A phenylalanine on a loop of the target, an arsenate reductase from Flavobacteriaceae, was the most distinctive residue of this site, a flat, nonpolar ring beside helices rich in glutamate. The binder was a 94-residue minibinder that met this surface with its strands. None of these binders was made or assayed, so every structure and every effect on binding is a prediction.

Target sequence: MIVIYHNPDSKNSNSCLEILETSKHDTQKIKYQDKPLDAIKLQKIINILKISPLEIIRTNEPLWKEKFEHLIKSGVEFTDQEYIEIMIEHQELIERPIVINGQKAVIGKQSKKIFEISS

Starting binder sequence: SVDLEKMPVKGKVEAKRPNAVKISAEVEAPEGASLEVHRLTAIPVDDPSKKASDNQGGLKVKAGKTRRILADFRKKDIDADEVDVVVEYRPLDN

This is the structural model for those sequences.
Amino acid sequence: MIVIYHNPDSKNSNSCLEILETSKHDTQKIKYQDKPLDAIKLQKIINILKISPLEIIRTNEPLWKEKFEHLIKSGVEFTDQEYIEIMIEHQELIERPIVINGQKAVIGKQSKKIFEISS
Amino acid sequence: SVDLEKMPVKGKVEAKRPNAVKISAEVEAPEGASLEVHRLTAIPVDDPSKKASDNQGGLKVKAGKTRRILADFRKKDIDADEVDVVVEYRPLDN
């Protein structure tokens, strides 16, 4: 079963949903706004993707720029756990879509490669 | 017009790092309305003129619930052991 974490306001996320629906795979669709990710689930996703938590953050969001970017530029160092907490608090900062199939995952613009993780 | 309302809340200095201060505050929503929190202003008790604000992004506190919210500040903006906090919010739904 394929799980997709999506944002209905994103064209990339909606394009990914259309691809999955035409593929006839069993798919669970999760809107961030309806079912926010918790820290355990987000950590599991990061582990599957094999990336640092900072890499999953949408750093072009106005909230990131207004609340966090200037702190980082001034030399504040957040830990990996703190980045996870930031994303849990501000779900819009989590890169979307996230598509998971067992131990394989794709994220963001790379989600167009979902056929690489489907069987 | 949609103007933000202000609420004084109890603030806490959670941590001091070499160049940053983490502030927390607990925001309680009334039973009849959820709150959309947009800004946190930290006001140093010993020098209120050195206050600073943090964007909260419209963070929701569900009706009848209390939510702990966080703000990090550069030490050049807030360097205090004790702060008062004012949040700016918009009530949702009646």

Each round changed one binder residue and compared the result with the working design, the best sequence up to that point.

Round 1 introduced L59E on strand 6, where the leucine had rested against the target's E89 and H90. The mutation was computed to be strongly unfavorable, and the starting binder remained the working design. The variant could not be placed on the target with confidence. A carboxylate brought up to E89 would probably be repelled, though no reliable structure confirmed this.

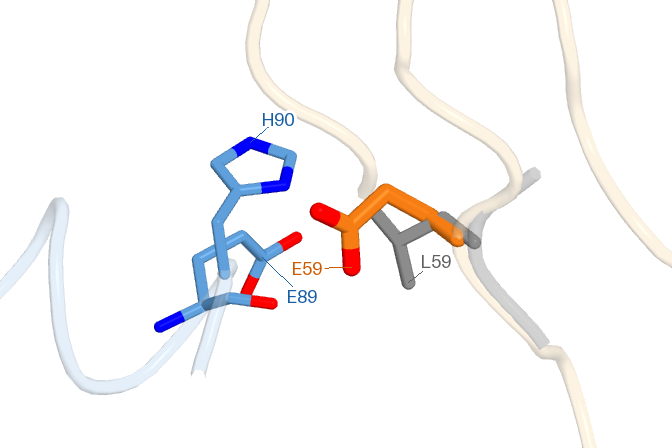
L59E is overlaid on the earlier pose, with the old side chain in gray, the new one in orange and the target's E89 and H90 in blue. Only one of the repeated predictions is pictured each time, with dashes for its possible hydrogen bonds; some don't hold up in repeat predictions, and the text doesn't count them.

Round 2 made R74D on strand 7, replacing an arginine that lay along the target's H70 and S74. This charge reversal came out as highly unfavorable in the computation and was dropped. Again no trustworthy pose emerged. The starting interface may have depended on the arginine's long reach, but there were no contacts to inspect.

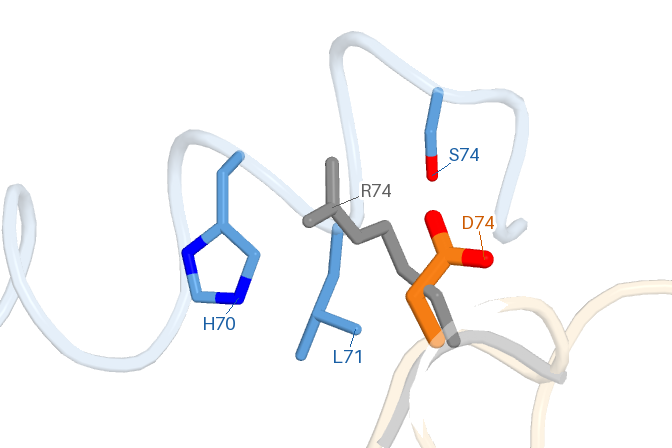
R74D is superimposed on the earlier pose beside the target's H70, L71 and S74.

In round 3, D72F replaced a strand 7 aspartate that sat against the loop phenylalanine, the target's F78. The change was computed to be favorable and entered the working design. The new ring contacted the target's F68, F78, E82 and I86, while binder K22 gained a salt bridge to E85. Aspartate pays to shed water in such a greasy patch, whereas phenylalanine can bury a broad nonpolar face there, which likely explained the gain.

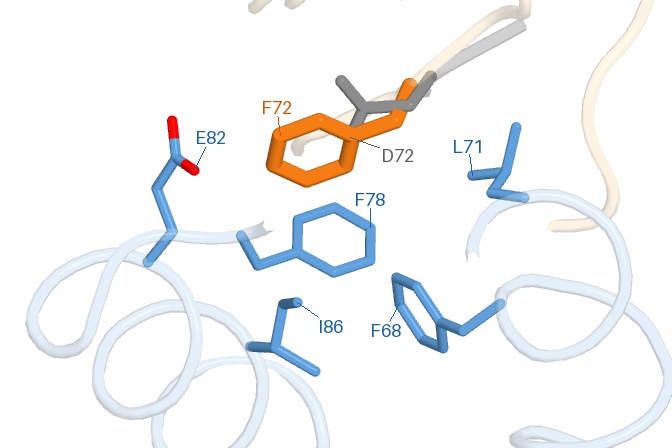
D72F is shown among the target's F68, L71, F78, E82 and I86.

Round 4 tried D54G on strand 5, where the aspartate lay against the target's K67 and formed a salt bridge with it. The computed effect was unfavorable, so D54 stayed. Glycine made no lasting contact. Binder Q56 picked up a hydrogen bond to K67, but N55 lost its backbone bond to that residue and K22 its salt bridge to E82. Removing the lysine's charge partner probably mattered, and glycine may also have loosened the strand.

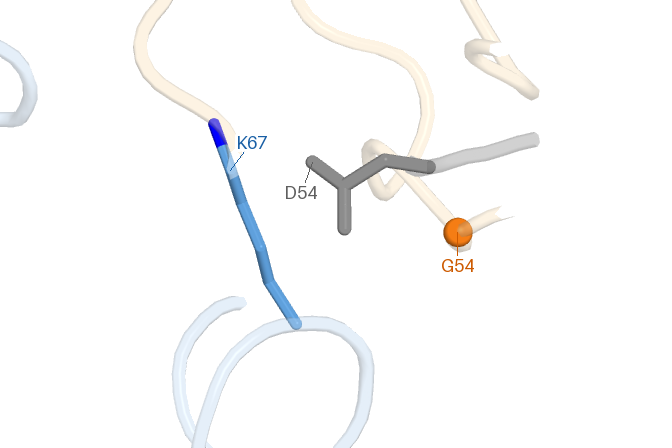
D54G is shown next to the target's K67.

Round 5 brought L70M to strand 7. The leucine touched the target's E85 and E89 and made backbone hydrogen bonds with K67 and E89. Methionine was computed to be unfavorable and was not kept. It reached the target's I86 and preserved the bond to E89, but the bond to K67 disappeared, as did binder L59's contact with H90. The longer, more flexible side chain may have seated the strand less well.

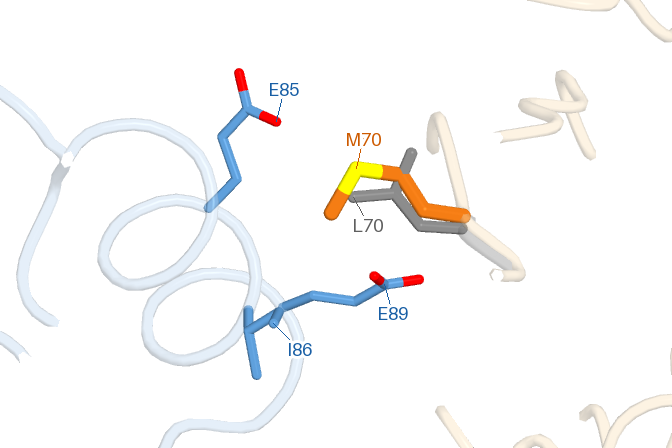
L70M is shown with the target's E85, I86 and E89.

In round 6, A20L enlarged a strand 3 alanine that touched the target's V76. The computation found this favorable, and L20 joined F72 in the working design. Leucine kept the contact with V76 and extended to F78. It plausibly covered nonpolar loop surface that a methyl group was too short to reach.

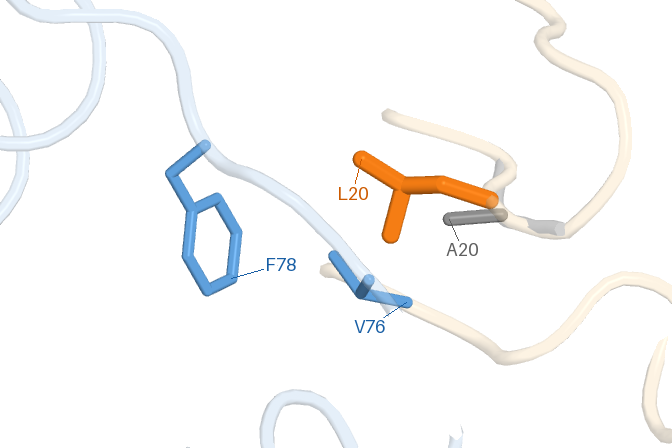
A20L is shown by the target's V76 and F78.

Round 7 made L59S, removing the leucine that leaned on the target's E89 and H90. The result was computed to be about neutral, and leucine was retained. Serine hydrogen-bonded to both residues. Binder R67 also engaged I88 and E89, and R68 formed a salt bridge with E85, but L20 lost touch with F78. These gains and losses apparently balanced, suggesting that position 59 could take a nonpolar or an uncharged polar residue, though it had not taken glutamate.

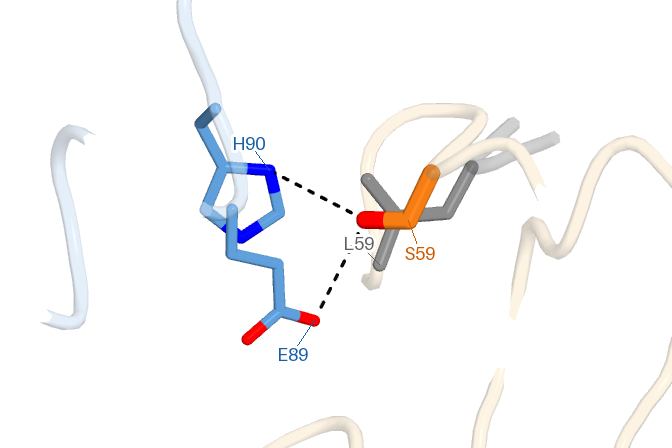
L59S is shown with the target's E89 and H90.

Round 8 introduced I69S on strand 7, where the isoleucine only grazed the target's E89. Serine was computed to be favorable and was carried forward with L20 and F72. Its hydroxyl hydrogen-bonded to E89, and binder R68 gained a salt bridge to E85, although N19 lost contact with V76 and L59 with H90. A small hydrogen-bond donor probably suited the carboxylate better than a branched hydrocarbon did.

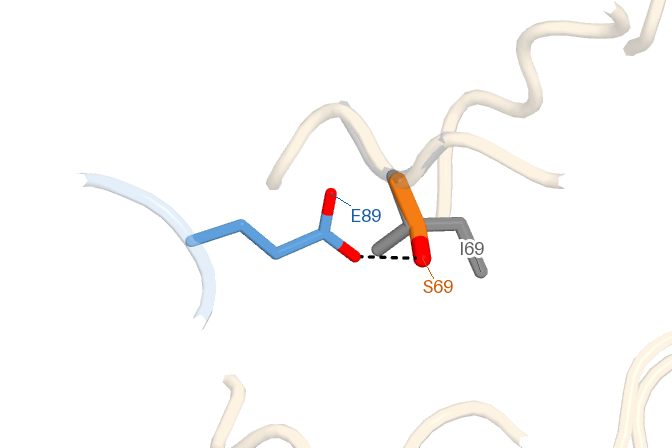
I69S is shown beside the target's E89.

In round 9, R17M replaced the strand 2 arginine that formed a salt bridge with the target's E82. The predicted effect was unfavorable, leaving R17 in place. Methionine lay against E82 and E85, and the binder shifted. Its P18 and N19 made new contacts with the target's loop, but L20 left V76 and K22 lost its own salt bridge to E82. The positive charge therefore seemed to help hold the binder in position.

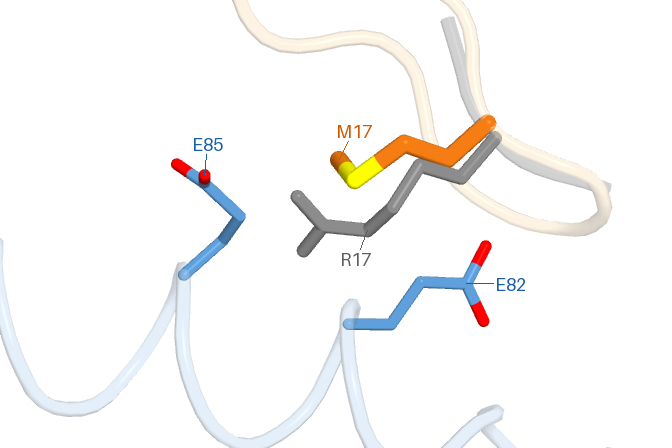
R17M is shown near the target's E82 and E85, with the old binder overlaid on the new pose.

Round 10 tested S69N, exchanging the serine that hydrogen-bonded to the target's E89. Asparagine was computed to be unfavorable, and serine stayed. The amide only brushed E89, and binder Q56 lost its bond to K67, while N19, L59 and L70 gained some packing. Polarity alone did not seem sufficient: asparagine, like isoleucine, was perhaps the wrong size or shape to engage the glutamate.

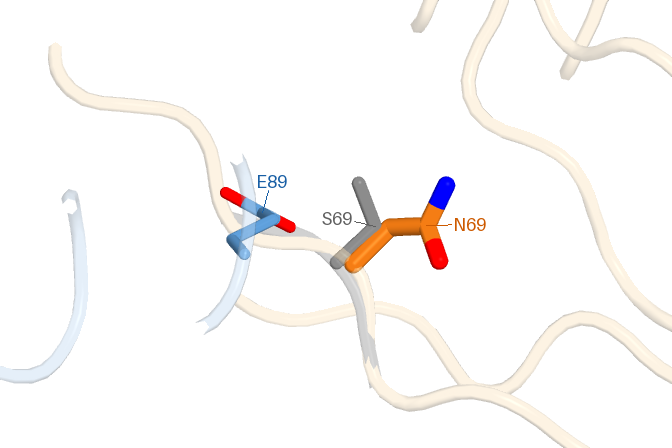
S69N is shown beside the target's E89.

Round 11 made N55Y on strand 5. The asparagine hydrogen-bonded to the target's E66 and had a backbone bond with K67. The computed outcome was essentially unchanged, so the working design kept N55. Tyrosine traded the bond to E66 for packing against L63 and E66, and the backbone bond survived. The two ways of meeting this helix appeared to be worth about the same.

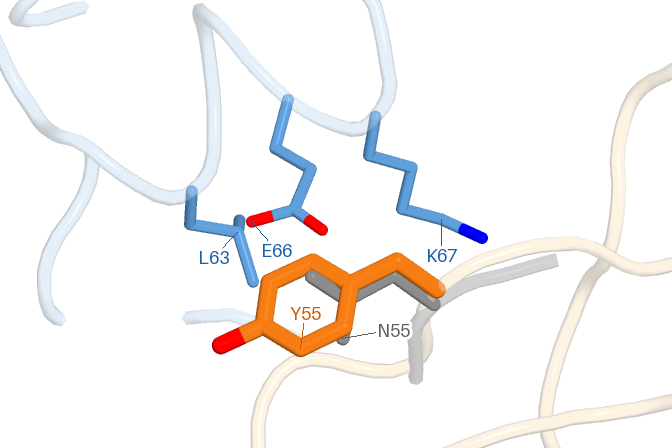
N55Y is shown with the target's L63, E66 and K67.

In round 12, F72L replaced the ring that nestled against the target's F68, F78 and I86. The computation judged the mutation unfavorable, and it was discarded. Leucine touched F68, L71 and F78 but fell short of I86. Along the same strand, binder R68 and L70 lost their contacts with E85, and S69 its bond to E89. The larger ring probably both filled the patch better and positioned its neighbors.

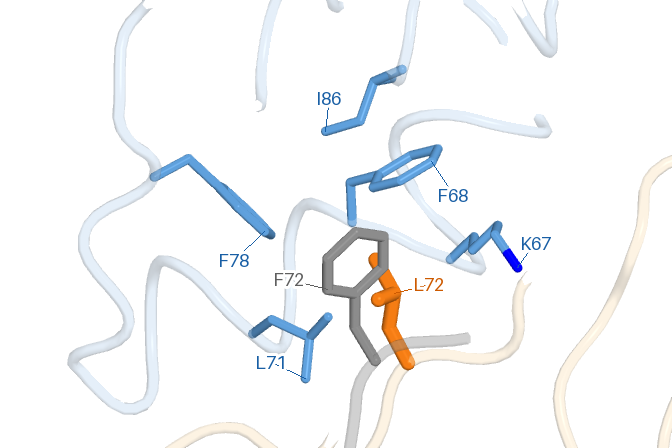
F72L is shown among the target's K67, F68, L71, F78 and I86.

Round 13 repeated R74D, this time on the binder carrying A20L/I69S/D72F, whose arginine lay against the target's H70 and L71. Here the mutation was computed to be roughly neutral, and R74 was kept. Aspartate made only glancing contact with the target's L71 and S74. The contrast with round 2 suggested that the intervening mutations had made the interface less dependent on this arginine, though it did not reveal which was responsible.

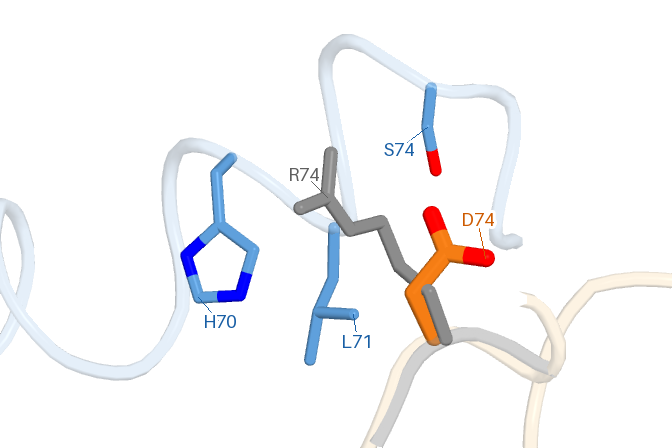
R74D is shown with the target's H70, L71 and S74.

Round 14 tried F72S, again at the ring that contacted the target's F68, F78 and I86. An unfavorable effect was computed, so phenylalanine remained. Serine scarcely reached L71 and F78, and the hydrogen bonds from binder Q56 to K67 and from S69 to E89 were lost. With aspartate, leucine and serine all behind phenylalanine, this position appeared to need bulk as well as nonpolar character.

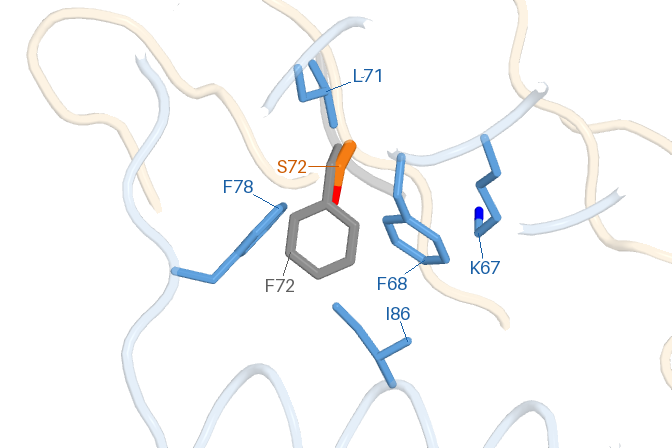
F72S is shown among the target's K67, F68, L71, F78 and I86.

Round 15 introduced N55Q, lengthening the amide that bonded to the target's E66, at the residue that also made a backbone bond with K67. It was computed to make no real difference and was not adopted. Glutamine lost the bond to E66 but kept the backbone bond, and binder Q56 gained a hydrogen bond to E89. Since asparagine, tyrosine and glutamine all shared the backbone bond, side-chain identity probably mattered little here.

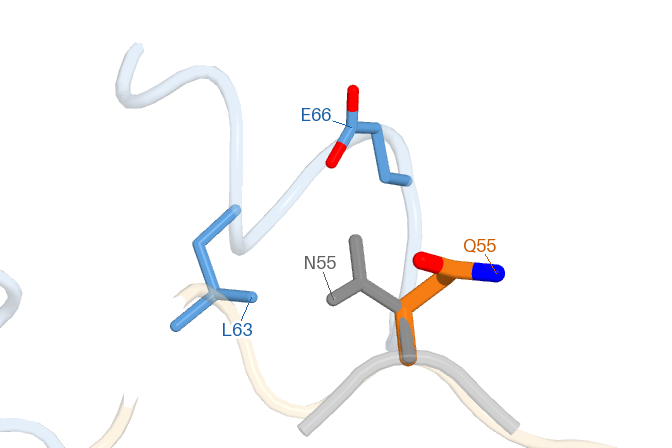
N55Q is shown near the target's L63 and E66.

In round 16, R74P replaced the arginine lying along the target's H70 and L71. The computation found it neither favorable nor unfavorable, and the working design stood. Proline kept the contact with L71 and gave up H70. As in round 13, the arginine's charge and length seemed dispensable in this background.

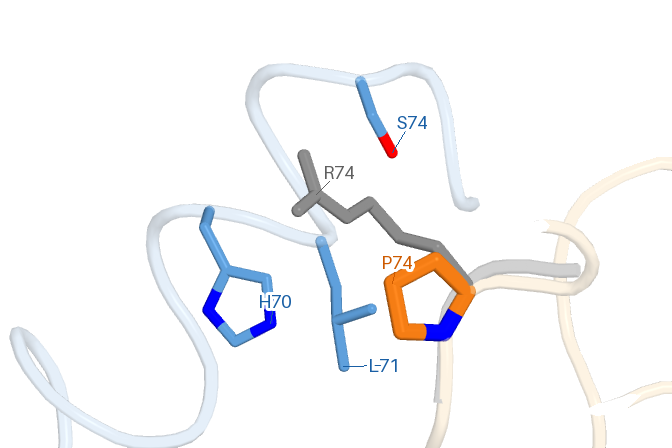
R74P is shown with the target's H70, L71 and S74.

Round 17 made R74V, at the same arginine beside the target's H70 and L71. Valine was computed to be markedly unfavorable and was rejected. It held no stable contact, and the pose moved. Binder F73 now met F78 and I86, while K22 lost its salt bridge to E82 and D54 its packing against K67. That rearrangement probably carried the cost, but the contacts did not explain why valine provoked it when aspartate and proline had been tolerated.

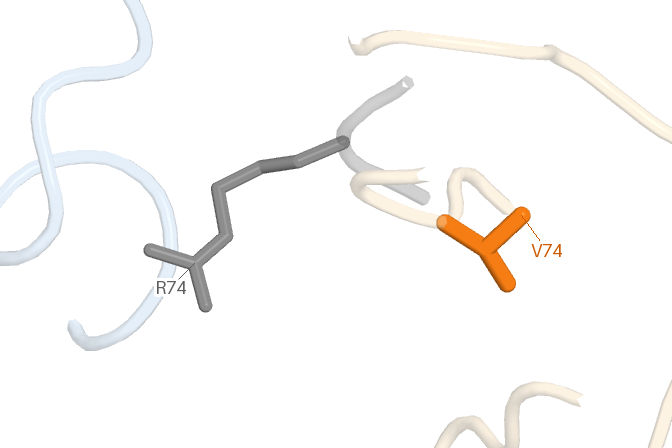
R74V is shown with the old binder overlaid on the new pose and no target residue near enough to draw.

The best design overall was the working design from round 8, carrying A20L/I69S/D72F. It was computed to be far more favorable than the starting binder, and its interface was predicted with confidence.

Final binder sequence: SVDLEKMPVKGKVEAKRPNLVKISAEVEAPEGASLEVHRLTAIPVDDPSKKASDNQGGLKVKAGKTRRSLAFFRKKDIDADEVDVVVEYRPLDN

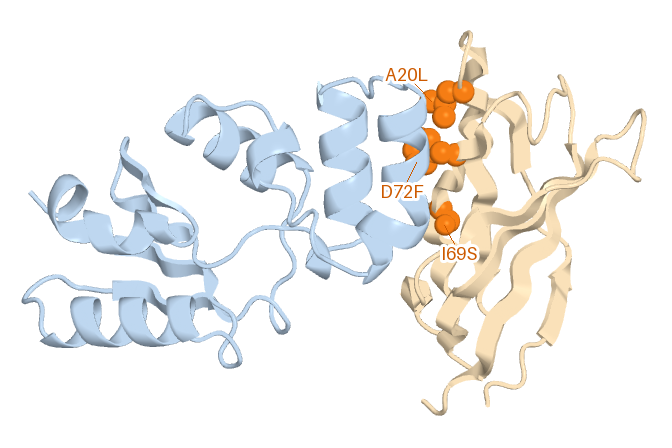
The final complex is shown with the target in pale blue, the binder in pale orange and the side chains that differ from the start as orange spheres.

The predictions favored a binder that covered the target's nonpolar patch and matched the charges around it. At the center, they preferred a large aromatic residue at binder position 72, against the target's F68, F78 and I86, and leucine over alanine at position 20, against L71, V76 and F78. Around that core, binder R17, K22 and R68 supplied positive charge to the target's E82 and E85, and D54 supplied negative charge to K67. A small hydroxyl at position 69 suited the target's E89, while leucine at position 70 maintained backbone bonds to K67 and E89.

Binder position 55 tolerated varied side chains, and position 59 accepted leucine or serine. Position 74 depended on its background and was most safely left as arginine. The predictions argued against an acid at position 59 beside the target's E89, a smaller or polar residue at 72, isoleucine or asparagine at 69, methionine at 70, valine at 74, and removing the salt-bridging side chains at 17 and 54.